Interviewer: The target is the PqqD family peptide modification chaperone from Paenibacillus macerans.

Target sequence: MSNICKKIKSPCHKVQDDLYLVLSPVGNMVALNESLYFIWDNCNGRKSSHDMAVKLYDLCTNKHEININQMESDIDDAIVSLLEDQLIVRV

Starting minibinder sequence: NVIRLSPIEFFFEIFEDFKEKSEGDKKKAFKEFKEYMKKFLKESKGNKKFLEKFEKSLEELEKIFVS

Predicted structure:
Amino acid sequence: MSNICKKIKSPCHKVQDDLYLVLSPVGNMVALNESLYFIWDNCNGRKSSHDMAVKLYDLCTNKHEININQMESDIDDAIVSLLEDQLIVRV
Amino acid sequence: NVIRLSPIEFFFEIFEDFKEKSEGDKKKAFKEFKEYMKKFLKESKGNKKFLEKFEKSLEELEKIFVS
């Protein structure tokens, strides 16, 4: 099943590296780490979890210690979390 | 993981950023924080109640943050 999602425009305040504060459309006040922020920001209605895993994998400096299938699974889990707080929607 | 914050935790984290940028001047930081948060909450189209709640809480927030 494809996990293609689109970001819902939401006010965001970057406090520091690895800490982003977002106000969801339903009023949830949430903190995202850098990875969750990246995933949220890259949900454009056209990218699958695999597409995002490939992009994130290409950014890593220690690629041979990273399992891209595990990365894709972790992105799927992140998408579930972002959906629960209504920061993204399935398309 | 997405971490949910209470409103007071959310506002405090943003206020602390303003306090750091104001070199510890809590009164200046709170004045700037207040104006920033009004704009921030207005950008959320579905959340007029949060702006109202924030404005009602300003006196208490000032006591907590600036004391």

Designer: All structures and outcomes here are computed predictions, with no experimental measurement behind them.

Interviewer: The first step is Leu5Thr in the binder's opening loop. What happens?

Designer: Leu5 shares a backbone hydrogen bond with target Met29. With threonine, predicted binding is greatly reduced, so the starting design remains the parent. The variant cannot be placed reliably on the target. Threonine offers the same backbone groups, so leucine's larger hydrophobic side chain may be what seats this loop.

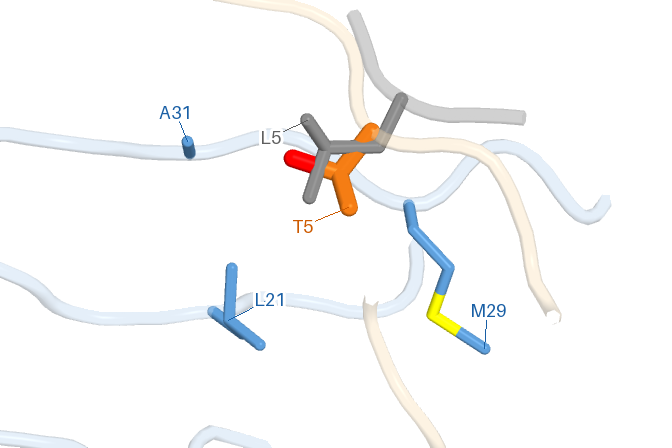
Leu5Thr beside target Leu21, Met29 and Ala31, with the old side chain gray, the new one orange and target residues blue. In every panel, a dashed line is a polar contact in that particular model; the text counts only contacts that most of the models share.

Interviewer: What about Glu20Arg, in the binder's first helix?

Designer: Glu20 has no consistent contact with the target. The substitution is computed to be favorable, and this design becomes the parent. Arg20 only grazes target Val15 and Gln16, so direct contacts explain little. Reversing the charge might help electrostatically on this acidic helix.

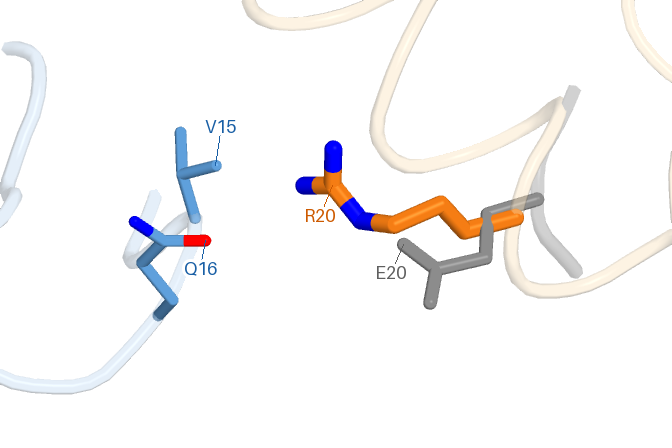
Glu20Arg with target Val15 and Gln16.

Interviewer: Next come Ser6Tyr, Phe10Pro, Phe18Ser and Arg20Thr together.

Designer: Binder Phe10 rests against target Leu21, Val22 and Met29. The others make glancing contacts: Ser6 with target Met29, Phe18 with His13, and Arg20 with Val15 and Gln16. The combination ranks far lower and is dropped. No dependable bound arrangement emerges. Proline could both disturb the first helix and remove aromatic packing, but its share cannot be separated from the rest.

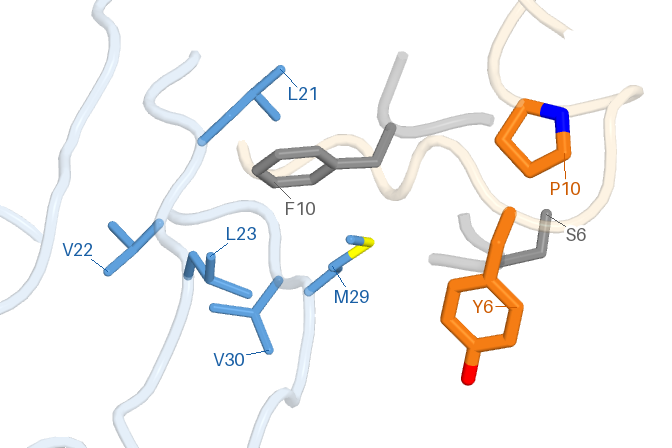
Phe10Pro and Ser6Tyr overlaid on the parent's pose, with target Leu21, Val22 and Met29.

Interviewer: How does Gly46Ile fare, in the loop after the binder's second helix?

Designer: Gly46 makes no lasting target contact. Predicted binding is essentially unchanged, and the parent stays. Ile46 reaches target Leu23, while binder Phe50 loses its contact with target Gly27, so the gain and loss may cancel.

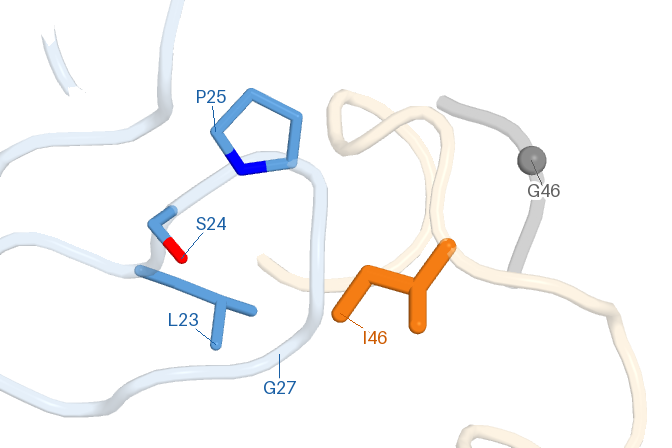
Gly46Ile near target Leu23, Ser24, Pro25 and Gly27.

Interviewer: And Phe10Gly on its own?

Designer: That removes the first-helix ring lying against target Leu21, Val22 and Met29. It is strongly disfavored by the calculation, so Phe10 stays. The binder no longer has a well-defined position on the target. Glycine probably leaves this hydrophobic patch uncovered, and it may also loosen the helix.

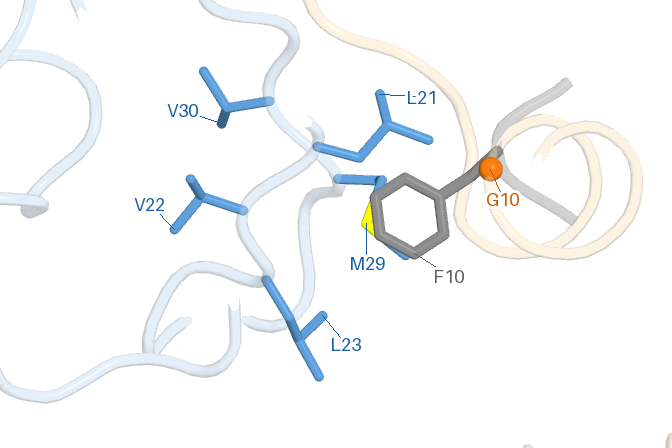
Phe10Gly facing target Leu21, Val22, Leu23, Met29 and Val30.

Interviewer: What does Ser44Met do in the second helix?

Designer: Ser44 sits against target Pro11 and Leu23. The methionine variant is inferior by the score and is set aside. Met44 meets target Leu23 and Pro25 but leaves Pro11, and binder Phe11 loses contact with target Met29. The longer side chain may crowd this spot and shift the packing elsewhere.

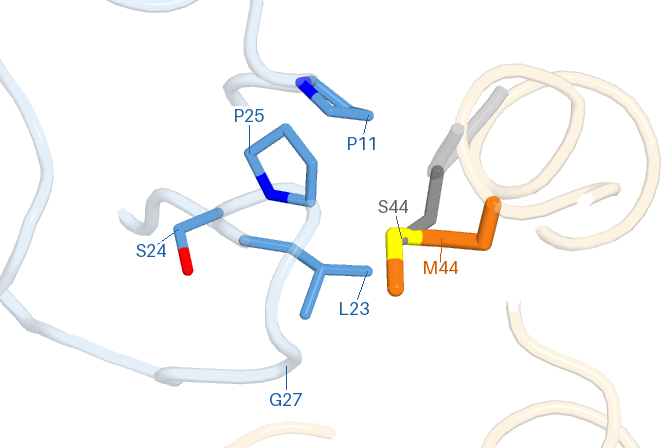
Ser44Met among target Pro11, Leu23 and Pro25.

Interviewer: The next step combines Asn1Ser, Val2Ser, Glu43Ala and Gly46Ile.

Designer: In the opening loop, Asn1 brushes target Ala31 and Leu36, while Val2 nestles among target Val30, Leu32, Leu36, Ser81 and Asp85. Glu43, in the second helix, just reaches target Pro11, and Gly46 has no regular partner. This design ranks higher, and all four substitutions enter the parent.

Ser1 lightly contacts target Leu36 and Ser81, and Ser2 hydrogen bonds to target Asp85. Ala43 settles against target Pro11, and Ile46 against Leu23 and Gly27. Binder Arg4 gains contact with target Asn28 and a hydrogen bond to the Glu84 backbone, while binder Phe50 leaves target Gly27. A better polar network around the opening loop is a plausible reason, though no single substitution can take the credit.

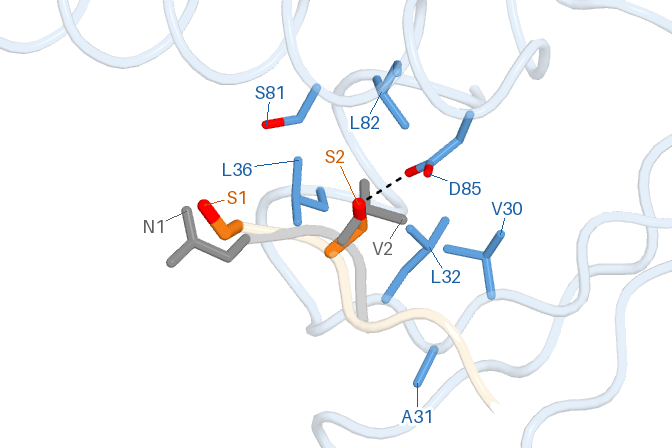
Val2Ser and Asn1Ser with target Val30, Ala31, Leu36, Ser81 and Asp85.

Interviewer: What follows from Phe50Leu, in the third helix?

Designer: In this parent, Phe50 leans on target Met29. Predicted binding is improved, and Leu50 is carried forward. It only skims target Val26 and Gly27, but binder Phe54 now meets target Met29 and binder Ile46 meets target Pro25. Binder Phe10 gives up a contact with target Leu23. The smaller side chain may let its neighbors fit the surface better.

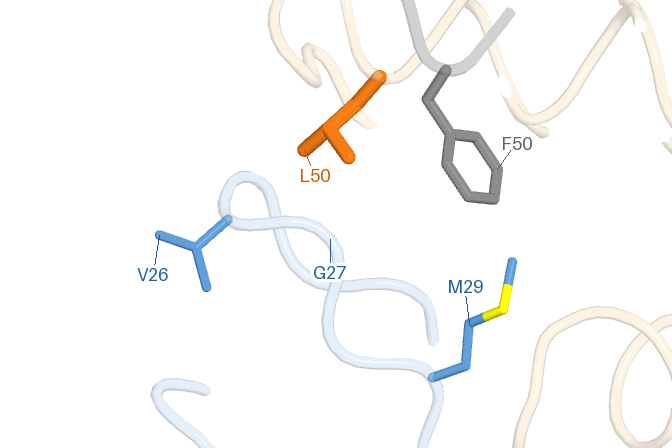
Phe50Leu beside target Val26, Gly27 and Met29.

Interviewer: Back at binder position 44, what about Ser44Gly?

Designer: Serine still contacts target Pro11 and Leu23. The variant ranks about level with the parent, which is retained. Gly44 has only faint contact with target Pro11, Leu23, Ser24 and Pro25. The serine side chain seems dispensable, consistent with bulk being methionine's problem.

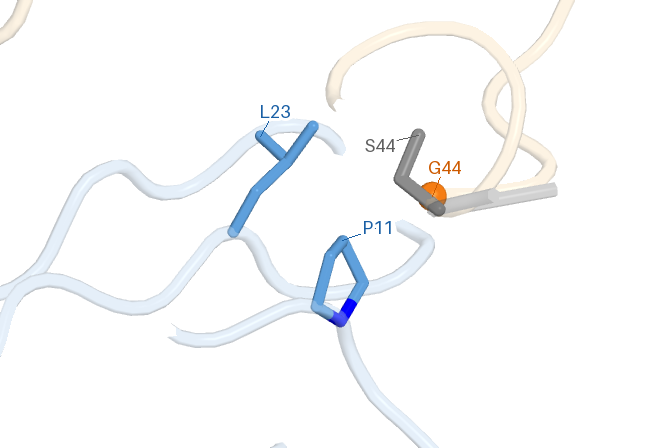
Ser44Gly with target Pro11 and Leu23.

Interviewer: And Leu41Val, in the same helix?

Designer: Leu41 makes marginal contact with target Leu23. Valine is computed to be unfavorable and is not kept. Both Val41 and binder Phe10 now lie against target Leu23, but binder Phe11 loses target Met29. That may be a poor trade, and valine's branching near the backbone also suits a helix less well.

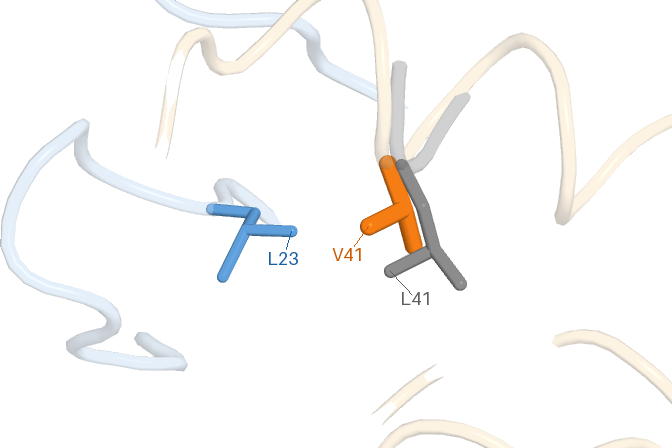
Leu41Val next to target Leu23.

Interviewer: How does Arg4Asp compare, in the opening loop?

Designer: Arg4 lies along target Asn28, hydrogen bonds to the Glu84 backbone and forms a salt bridge with Asp85. Aspartate reduces predicted binding, so arginine stays. Asp4 loses those interactions and puts a negative charge close to target Asp85, which probably turns attraction into repulsion.

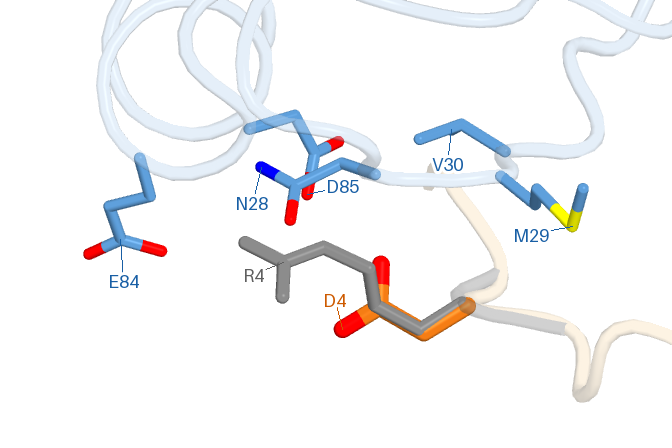
Arg4Asp near target Asn28, Glu84 and Asp85.

Interviewer: What happens with Ile46Phe?

Designer: From its loop, Ile46 contacts target Pro25. Phenylalanine ranks lower, and the parent keeps isoleucine. Yet Phe46 spreads over target Leu23, Pro25 and Gly27, while binder Phe10 gains target Leu23 and binder Phe54 gains target Gly27. These added contacts do not explain the result, though the rigid ring may be awkward to accommodate.

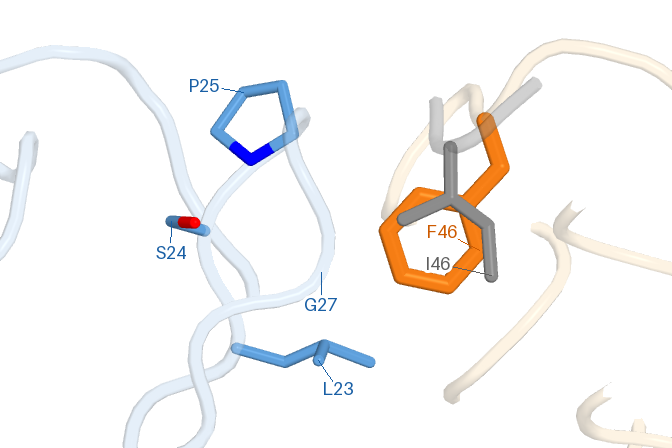
Ile46Phe alongside target Leu23, Ser24, Pro25 and Gly27.

Interviewer: Now take Arg4Glu, Pro7Ile, Glu13Asp and Ile46Phe at once.

Designer: Arg4 engages target Asn28, Glu84 and Asp85. In the first helix, Pro7 contacts target Met29 and Glu13 contacts target Leu21, while Ile46 meets target Pro25 from its loop. The set is far inferior by the score and is discarded. The prediction gives no trustworthy complex. An acid at position 4 and Phe46 were each unfavorable alone, so both may contribute, but the other substitutions could matter too.

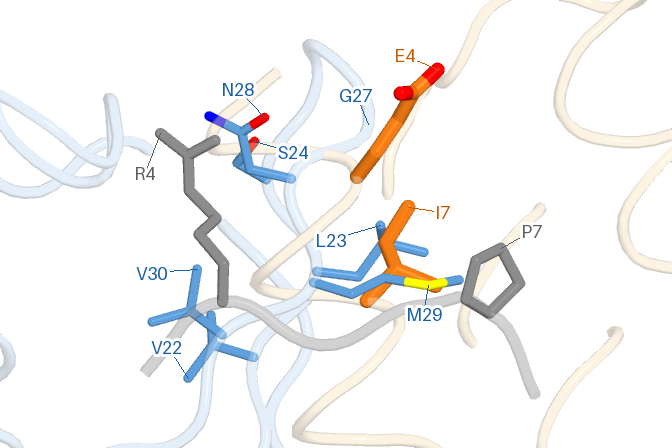
Arg4Glu and Pro7Ile overlaid on the parent's pose, with target Asn28, Met29 and Val30.

Interviewer: What of Glu13Trp, Arg20Val, Ala43Asp and Phe54Val?

Designer: Glu13 touches target Leu21, Arg20 grazes target Val15 and Gln16, Ala43 meets target Pro11, and Phe54 reaches target Met29 from the third helix. The calculation disfavors this group, leaving the parent in place. Trp13 moves to target Val15 and Leu19, Val20 has no steady partner, and Asp43 and Val54 keep their predecessors' contacts. Binder Phe10 gains target Leu23, but binder Phe11 and Asp17 lose target Met29 and Val15, respectively. Disturbed packing along the first helix could be responsible, though no substitution is isolated.

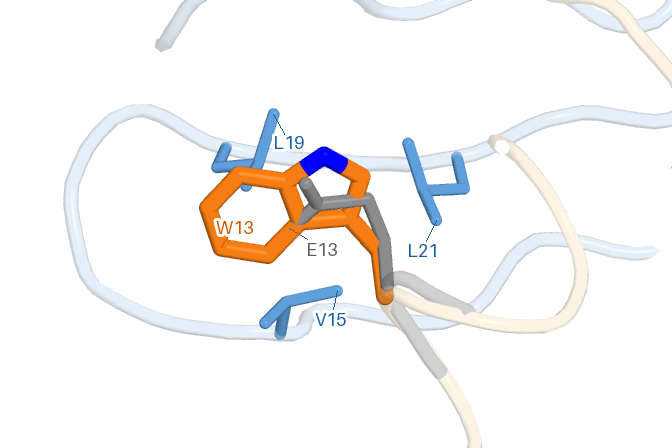
Glu13Trp with target Val15, Leu19 and Leu21.

Interviewer: How does Ser44Ala turn out?

Designer: Ser44 adjoins target Pro11 and Leu23. The substitution is computed to be roughly neutral and is not adopted. Alanine preserves both contacts without a hydroxyl. Together with glycine and methionine, this suggests that small size matters more here than hydrogen bonding.

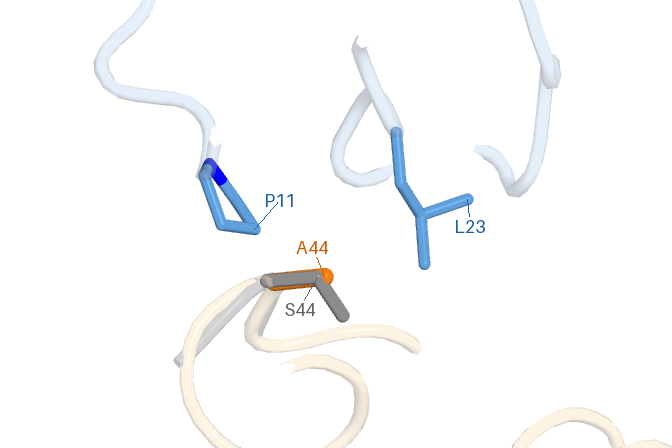
Ser44Ala beside target Pro11 and Leu23.

Interviewer: And Ile3Met, in the opening loop?

Designer: Ile3 pairs with target Ala31 through a backbone hydrogen bond. Predicted binding is about the same, so isoleucine remains. Met3 makes the same bond, which probably depends little on the side chain.

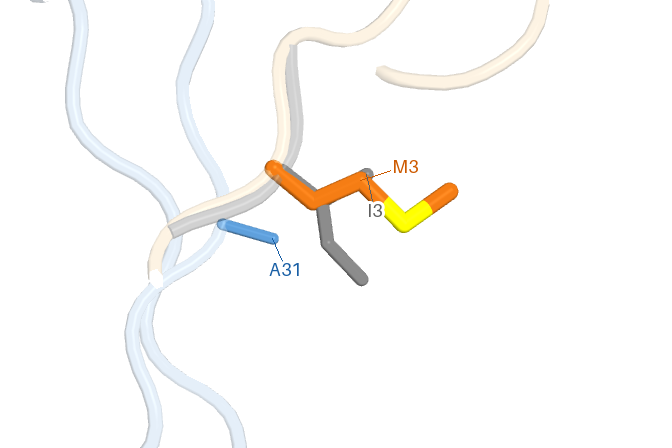
Ile3Met next to target Ala31.

Interviewer: What comes of Arg4Glu, Arg20His, Tyr36Asp and Phe40His together?

Designer: Arg4 has its links to target Asn28, Glu84 and Asp85, and Arg20 its light touch on target Val15 and Gln16. In the second helix, Tyr36 lies against target His13 and hydrogen bonds to it, while Phe40 covers target Pro11, Cys12 and His13. The variant ranks far below the parent and is rejected. Its placement on the target is uncertain. It plausibly disrupts both the salt bridge and the aromatic packing around target His13, but the individual costs are unknown.

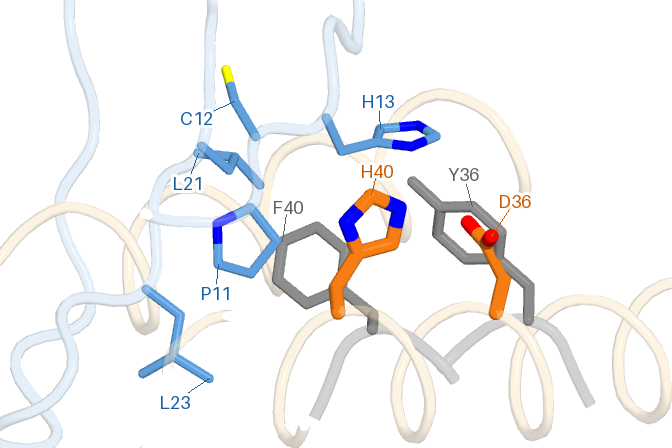
Phe40His and Tyr36Asp overlaid on the parent's pose, with target Pro11, Cys12 and His13.

Interviewer: Ala43Glu restores the binder's starting residue. What is the effect?

Designer: Ala43 rests on target Pro11. The two designs are comparable by the score, and alanine stays. Glu43 also lies against that proline, presumably through the carbon portion of its side chain. Alanine therefore seems unnecessary for the earlier combined gain.

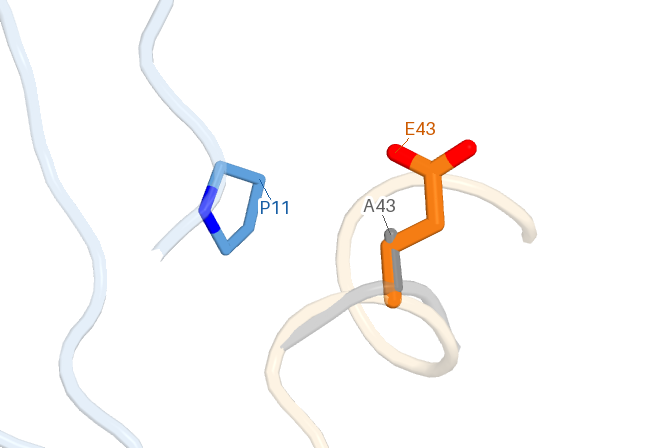
Ala43Glu with target Pro11.

Interviewer: What about Ile3Lys?

Designer: Ile3 again offers its backbone hydrogen bond to target Ala31. The calculation shows no clear preference, and the parent stands. Lys3 retains the bond. Since both methionine and a charged side chain are tolerated, the backbone appears to do the work here.

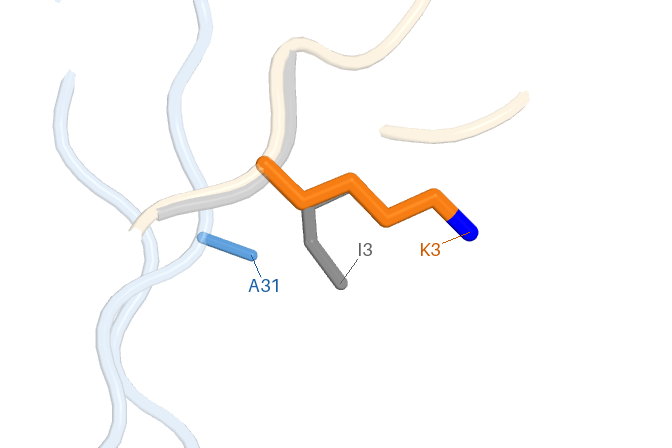
Ile3Lys beside target Ala31.

Interviewer: Which design ranks highest overall?

Designer: The one carrying Asn1Ser, Val2Ser, Glu20Arg, Glu43Ala, Gly46Ile and Phe50Leu. It ranks far above the start, and its interface is predicted with confidence.

Final sequence: SSIRLSPIEFFFEIFEDFKRKSEGDKKKAFKEFKEYMKKFLKASKINKKLLEKFEKSLEELEKIFVS

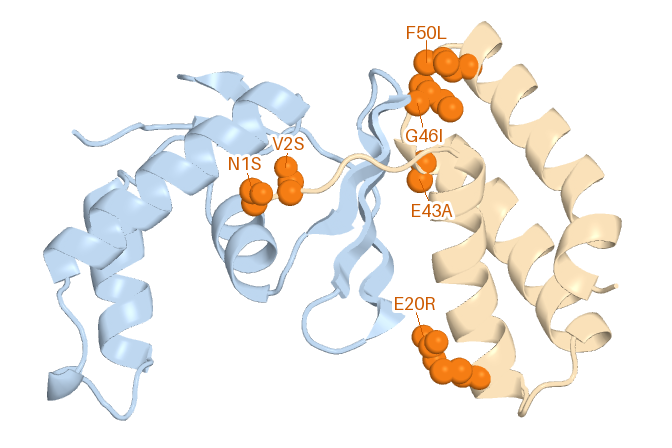
The final complex, with the target pale blue, the binder pale orange and side chains that differ from the start as orange spheres.

Interviewer: So what does this target want from a binder?

Designer: The predictions favor an opening loop that pairs its backbone with target Ala31 and Met29, through binder positions 3 and 5. Position 3 accepts varied side chains, whereas position 5 strongly prefers leucine to threonine. Target Asp85 is met by a hydrogen bond from Ser2 and a positive charge from Arg4.

The modelled hydrophobic center is binder Phe10 over target Leu21, Val22 and Met29, supported by binder Pro7, Phe11, Ile14 and Phe54. Binder Asp17 and Tyr36 hydrogen bond to target His13, and binder Phe40 adds aromatic packing there, although none of the three is changed alone. Around the binder's edges, the predictions favor arginine over glutamate at 20, leucine at 41 and 50, and a small residue at 44.

They argue against removing the Phe10 ring, placing an acid at binder position 4, or adding bulk such as methionine at 44 or phenylalanine at 46, even when the larger residue touches more of the target.